Substitutions in a minibinder against a bacterial HNH endonuclease

Target sequence: MLEERNTTVETEEELYQAVKQAMKDDRIERKRHLENRKSIYPEVYEVATKAFKRNPYVITEVLIRAKGVCEKCNKKAPFNRASDGSPYLEVHHIKRLVDGGEDTVENAMAVCPNCHRELHYG

Starting binder sequence: SEENAKLLIEWSLQMVEDLEKISMKDSEEVEEFLYNILMLLEELAEYSEKYKKIYEEGIKYIMRIISAENEEEYKKYAREFRNYLEEALNQ

Backbone model:
């Protein structure tokens, strides 16, 4: 529970590890759903996967760092995902991988969909 | 909620509008947009059977776009996808 950081959890590190573990557990279930959908629509998901060779650990770390707040506009995520309850933010590479950017936490930011679209054109 | 589902459709529509403006030769950018659209529609599919059908139709449009052989086909399929999402949003 990101919004209840002031309960019995004594340190920021303990909260960070608890959120990190919860996101990993949800990722196992999301992976199972994605593999099922890949078996039905393989061409679409291969294009999507190839274009976005992402380290899942980087994605998870960036979303944890953001704590449900868009890192561009500083507003809360617009809502929580129906699929897993997590805040709806998208991960954007600051420098595109094709331009020599690295798939790292330092080269990534969590953004709301409005800011994400703006970053592609801004 | 229904409001959130409409937001997911609106964001998908905005991404498809942007896709129409991108050349198919900018393949990484096209793939990045298609990935984001796919993720938006996957989330939408979780809301109800009505929205799952929009996801399933969206998949068909995405397949047409990645199969396009030239810019005219690519733009045509992207425009058809935009029109579909506009209609879906008004329902």
């Amino acid at each position: 529970m990101l919004e209840e950081r002031n309960t019995t959890v004594e340190t920021e590190e303990e909260l960070y590890q608890a959120v990190k573990q919860a996101m990993k557990d949800d990722r196992i279930e999301r992976k199972r759903h994605l593999e099922n959908r890949k078996s039905i629509y393989p061409e679409v998901y291969e294009v999507a996967t190839k274009a976005f060779k992402r380290n899942p650990y980087v994605i998870t770390e960036v979303l944890i760092r953001a704590k449900g707040v868009c890192e561009k506009c500083n507003k809360k995520a617009p809502f929580n995902r129906a699929s897993d309850g997590s805040p709806y933010l998208e991960v954007h590479h600051i420098k595109r991988l094709v331009d020599g950017g690295e798939d790292t936490v330092e080269n990534a930011m969590a953004v709301c969909p409005n800011c994400h679209r703006e970053l592609h054109y801004g | 909620s229904e409001e959130n589902a409409k937001l997911l459709i609106e964001w998908s529509l905005q991404m498809v509008e942007d896709l129409e403006k991108i050349s198919m030769k900018d393949s990484e950018e096209v793939e990045e947009f298609l990935y984001n659209i796919l993720m938006l529609l996957e989330e939408l599919a979780e809301y109800s059977e009505k929205y799952k059908k929009i996801y399933e139709e969206g998949i068909k449009y995405i397949m047409r776009i990645i199969s396009a052989e030239n810019e005219e086909e690519y733009k045509k399929y992207a425009r058809e996808f935009r029109n579909y999402l506009e209609e879906a949003l008004n329902q």

The site on the endonuclease included a loop (P78 to Y88), a helix bearing N114, R117 and Y121, and a helical surface around V44, Y45 and F52. Helix 1 of the three-helix binder faced the first two, helix 2 spanned the site, and helix 3 lay near target V44. All structures and binding effects here are model predictions, and experiments might show otherwise. Each mutant was built from and compared with the current lead, initially the starting binder.

(1) E31Q/E43N was far less likely to bind, by the model. In binder helix 2, E31 had touched target V47, while E43 had hydrogen-bonded to target S83 and the backbone of A82. Both substitutions removed a negative charge, but the mutant could not be placed reliably, and their effects could not be separated.

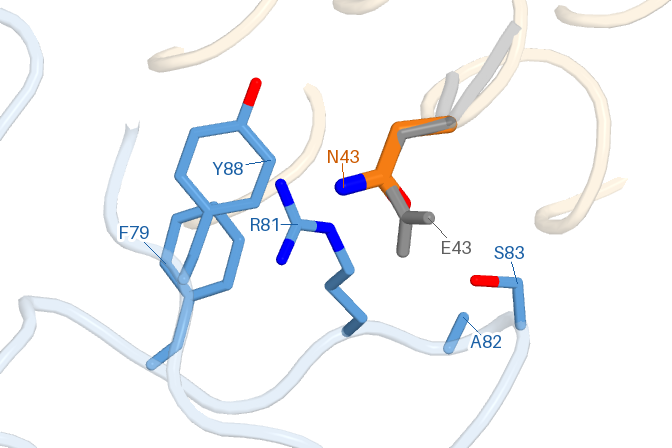
E43N laid onto the earlier pose near target R81, A82 and S83, with the old side chain gray, the new one orange and target residues blue. These views use one predicted model apiece and draw its polar contacts as dashes; a bond that most other predictions lack is treated as absent in the text.

(2) E29L, in helix 2, was predicted to be harmless. The glutamate had only grazed target R96 and H120, and leucine grazed H120, so there was probably little to lose or gain. The lead was unchanged.

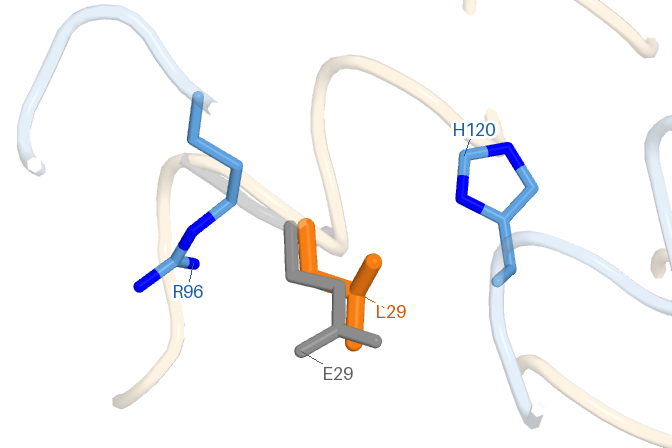
E29L with target R96 and H120.

(3) S67K, in helix 3, left predicted binding about the same. Serine had made no lasting contact, whereas lysine formed a salt bridge with the target's E43. Exposed ion pairs often gain little because water competes for both charges, which may apply here. The substitution was not kept.

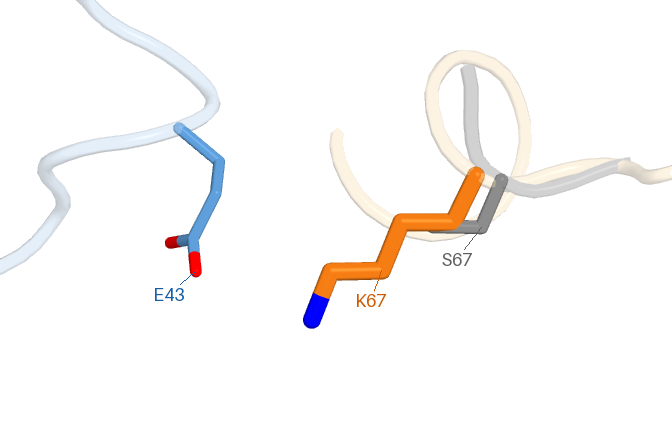
S67K with target E43.

(4) E42L was expected to be a stronger binder and became the current lead. This helix 2 glutamate had formed a salt bridge with target R37 and a hydrogen bond with Y45. In a shifted pose, leucine rested against target Y41, V44 and Y45. That largely hydrophobic patch probably suited a nonpolar side chain better than a charge.

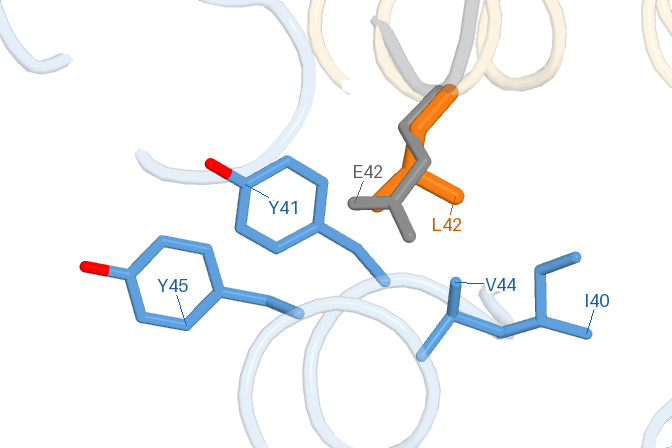
E42L, with the old binder laid onto the new pose, near target Y41, V44 and Y45.

(5) M39T, in helix 2, was predicted to be harmful. Both side chains touched target Y45, but the shorter, more polar threonine may have covered its ring less well. Elsewhere, binder E29 and E32 lost hydrogen bonds to target H120, although N36 gained one to H116.

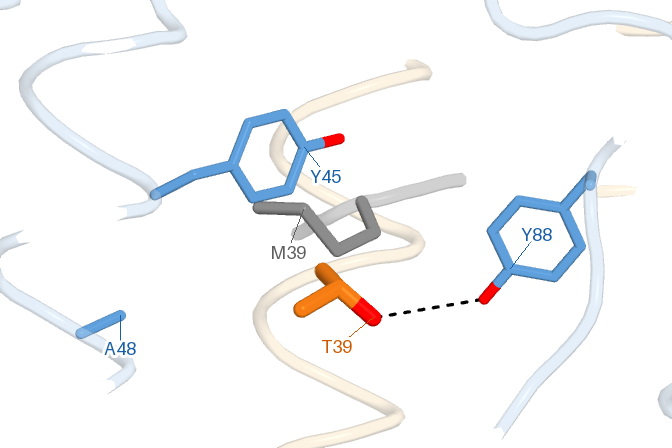
M39T with target Y45, A48 and Y88.

(6) N4E/L38E was expected to be a weaker binder. Position 4, in helix 1, still touched target F79. In helix 2, L38 had lightly brushed target A48 and F52, whereas glutamate found no steady partner, and the pose shifted. A charge beside that nonpolar surface may have been costly, though neither substitution was tested alone.

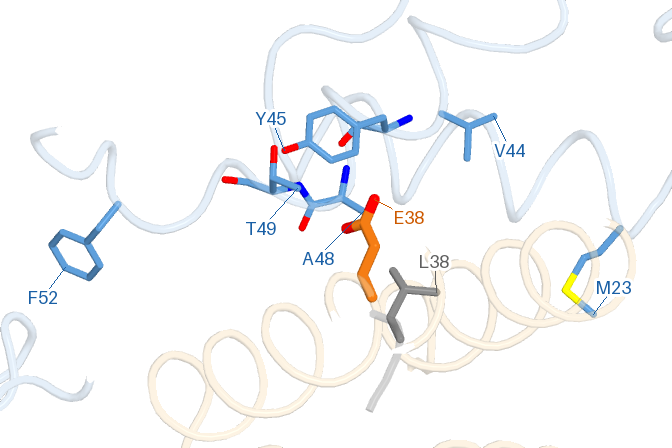
L38E with target Y45, A48 and F52.

(7) L38E/S67K was less likely to bind, by the model. The pose moved, leaving binder E38 near the like charge of target E12, and binder Y35 lost its hydrogen bond to target T49. K67 made no steady contact where serine had grazed target Y16. The shared L38E was a plausible, unproven cause of this result and the previous one.

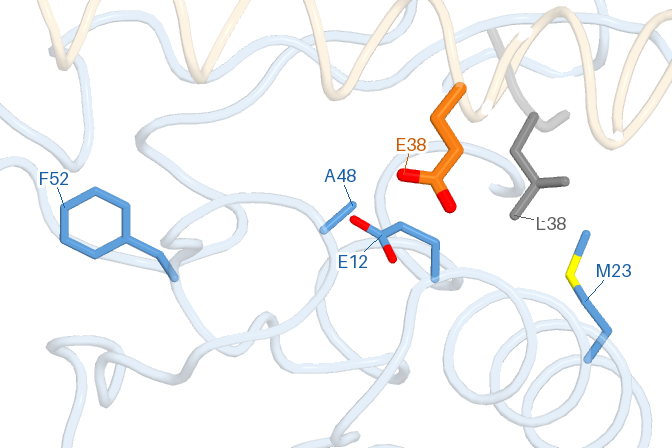
L38E with target E12, A48 and F52.

(8) N4Q/Y35I was predicted to be very harmful, and no reliable complex emerged. Binder N4 had touched target F79, while Y35, in helix 2, had hydrogen-bonded to target T49 and lain against F52 and R54. Losing tyrosine's ring and hydroxyl seemed the likelier cause, but N4Q could have contributed.

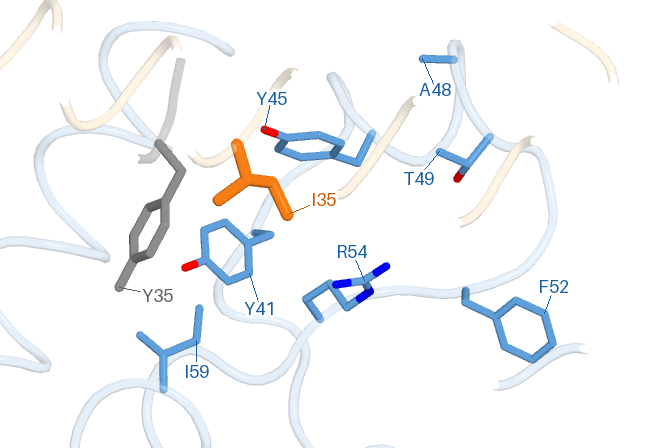
Y35I with target T49, F52 and R54.

(9) E43Q was expected to be a much weaker binder, with no dependable pose. The glutamate had sat against target R81, hydrogen-bonding to the S83 side chain and the backbone of A82 and S83. Glutamine is similar in size but neutral, suggesting that this loop needed a carboxylate to accept its hydrogen bonds.

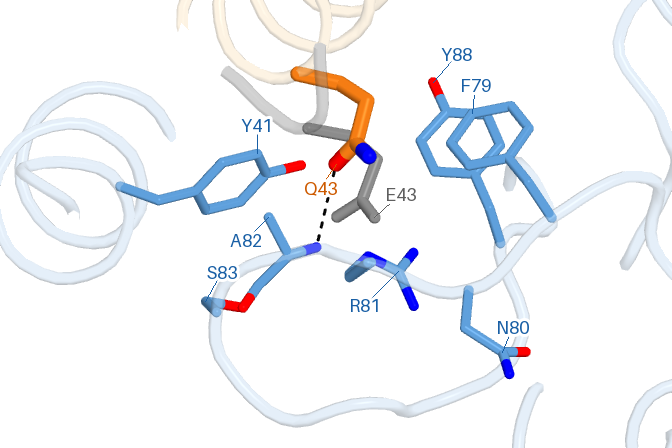
E43Q with target R81, A82 and S83.

(10) By the model, F33M/E43Y was far less likely to bind, and its position on the target was uncertain. F33M removed a helix 2 ring that had touched target H120, and E43Y replaced the carboxylate at the target's A82–S83 loop with a bulky ring. The latter might have sufficed, given mutant 9, but was not isolated.

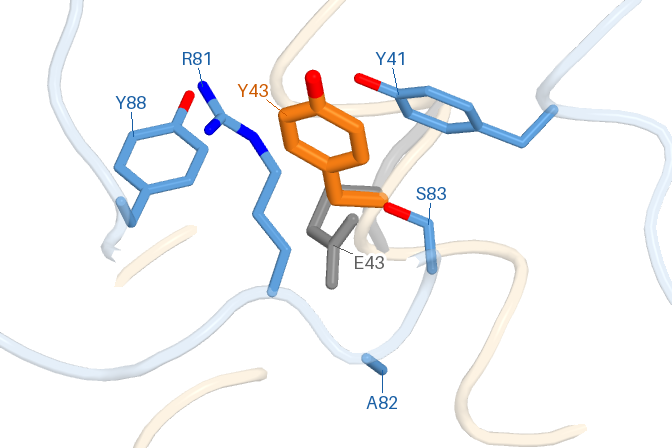
E43Y laid onto the earlier pose near target R81, A82 and S83.

(11) E43D was predicted to be harmful. Aspartate retained the charge and the hydrogen bonds to target A82 and S83, but the pose shifted and binder W11 lost its hydrogen bond to target N114. The shorter side chain may have held the loop only by displacing the rest of the binder.

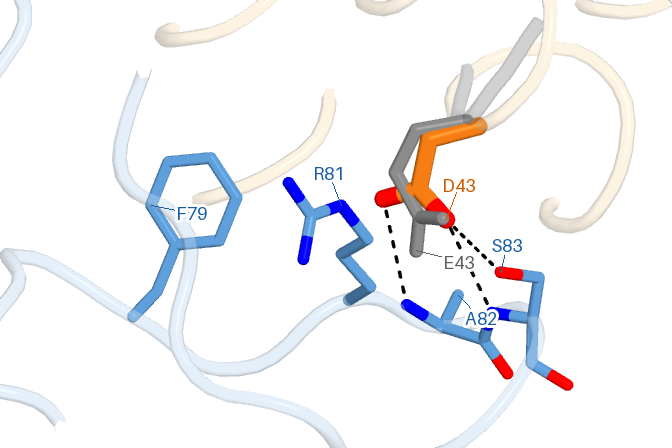
E43D, with the old binder laid onto the new pose, near target R81, A82 and S83.

(12) L40R/S67K was expected to be a much stronger binder and became the current lead, retaining E42L. In helix 2, L40 had touched target Y88, whereas arginine formed a salt bridge with target E90. K67 met target E12, where serine had only skimmed Y16. Elsewhere, binder E29 paired with target R96, and helix 3 gained contacts with target V19 and M23. Positive charges plausibly suited the acidic partners. S67K had made no difference in the starting binder, hinting at a larger role for R40, but L40R was never tested alone.

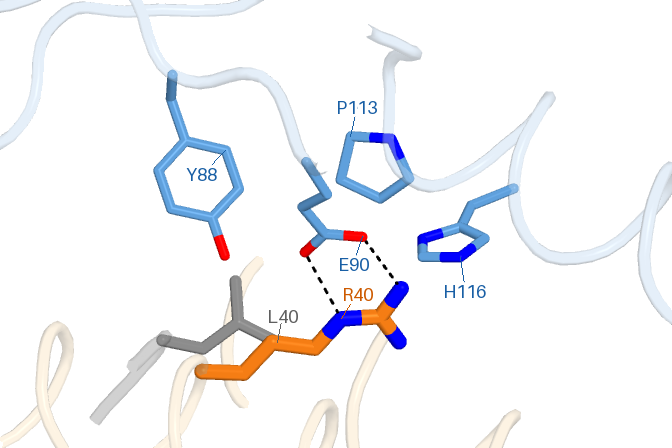
L40R with target Y88 and E90.

(13) E43T was far less likely to bind, by the model. Threonine hydrogen-bonded to target Y45 and R81 in place of A82 and S83, and binder E46 took up bonds to S83. These replacements apparently could not make up for glutamate's charge and reach.

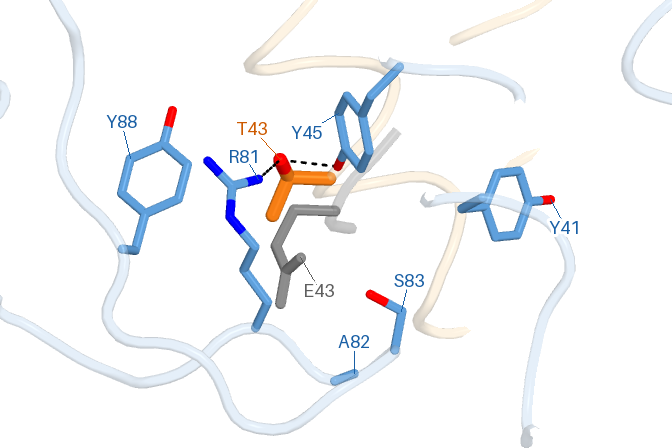
E43T with target Y45, R81, A82 and S83.

(14) L8T/N36A was expected to be a weaker binder. In helix 1, L8 had nestled against target F79 and Y88, which threonine scarcely reached. Position 36, in helix 2, made only faint contact before and after, and the pose shifted. Reduced hydrophobic packing at position 8 was the simpler explanation, though the pairing left this open.

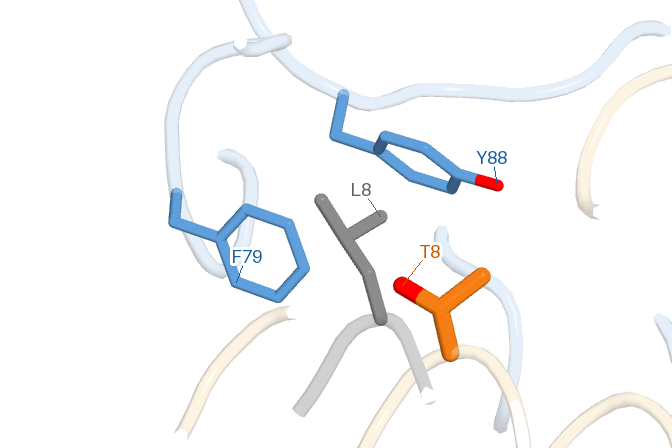
L8T with target F79 and Y88.

(15) E28Y, in helix 2, was predicted to be harmless and was not kept. Tyrosine lay along target R96, L97 and V98, hydrogen-bonding to the backbone of L97 where glutamate had bonded to that of V98. Lost helix 3 contacts with target L15 and M23 may have offset the broader coverage.

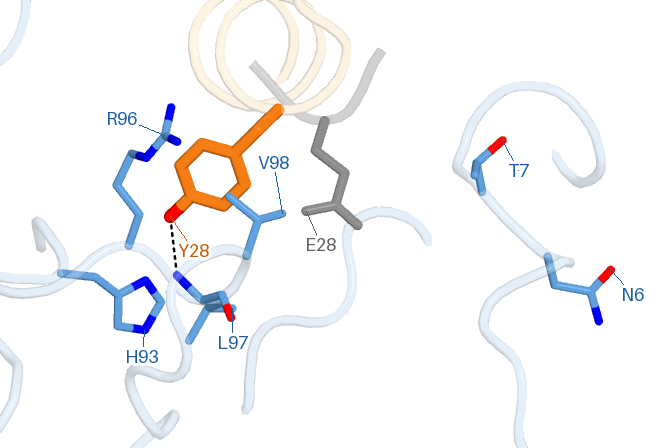
E28Y with target R96, L97 and V98.

(16) Y35D was less likely to bind, by the model. Aspartate touched target A51 in a shifted pose, giving up tyrosine's hydrogen bond to T49 and its contacts with F52 and R54. Together with mutant 8, this suggested a need for a large ring with a polar tip.

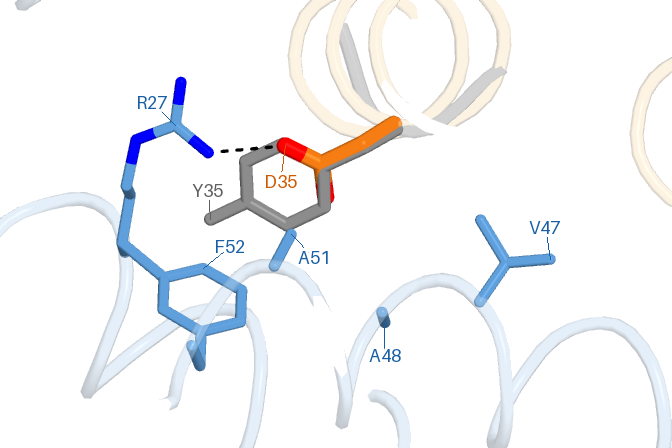
Y35D, with the old binder laid onto the new pose, near target A51 and F52.

(17) W11Y, in helix 1, was predicted to be harmful. Tyrosine still met target F79 and P113 but lost the contact with P78 and the hydrogen bond to N114. Tryptophan's larger ring and its NH group probably fitted this spot better.

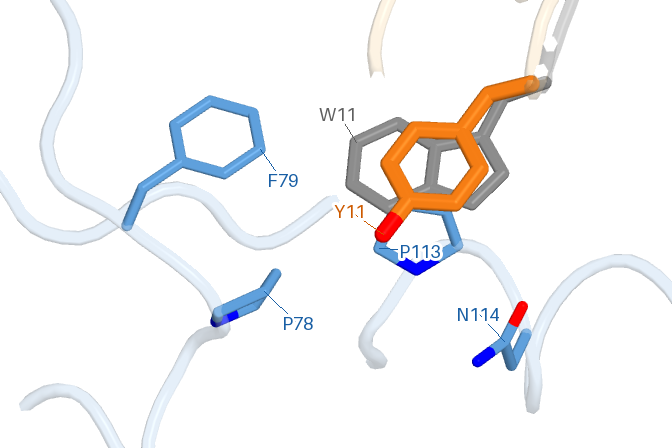
W11Y with target P78, F79, P113 and N114.

The best design was mutant 12, carrying L40R/E42L/S67K. It had a confidently modelled interface and was expected to be a much stronger binder than the starting design.

Final binder sequence: SEENAKLLIEWSLQMVEDLEKISMKDSEEVEEFLYNILMRLLELAEYSEKYKKIYEEGIKYIMRIIKAENEEEYKKYAREFRNYLEEALNQ

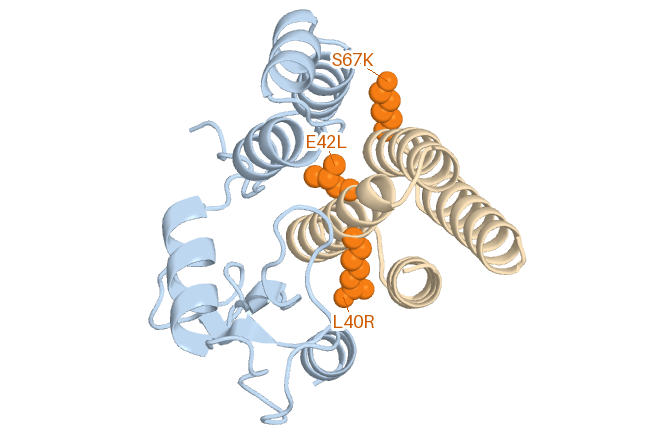
The final complex, with the target pale blue, the binder pale orange and side chains that differ from the start as orange spheres.

The predictions favored glutamate at binder position 43, facing the target's A82–S83 loop, and even aspartate was a poorer fit. They favored tryptophan at 11 against target P78, F79 and N114, and tyrosine at 35 against target T49 and F52. Hydrophobic side chains suited the surface around target Y45, with leucine at 42 and methionine at 39. Arginine at 40 and lysine at 67, facing target E90 and E12, were favored as a pair. Positions 28 and 29 each tolerated the replacement tried.

The predictions argued against neutralizing or shortening E43, shrinking W11 or Y35, and placing threonine at 39. Less certainly, since the evidence came from double mutants, they disfavored an acid at 38 and a small polar residue at 8, beside target F79 and Y88.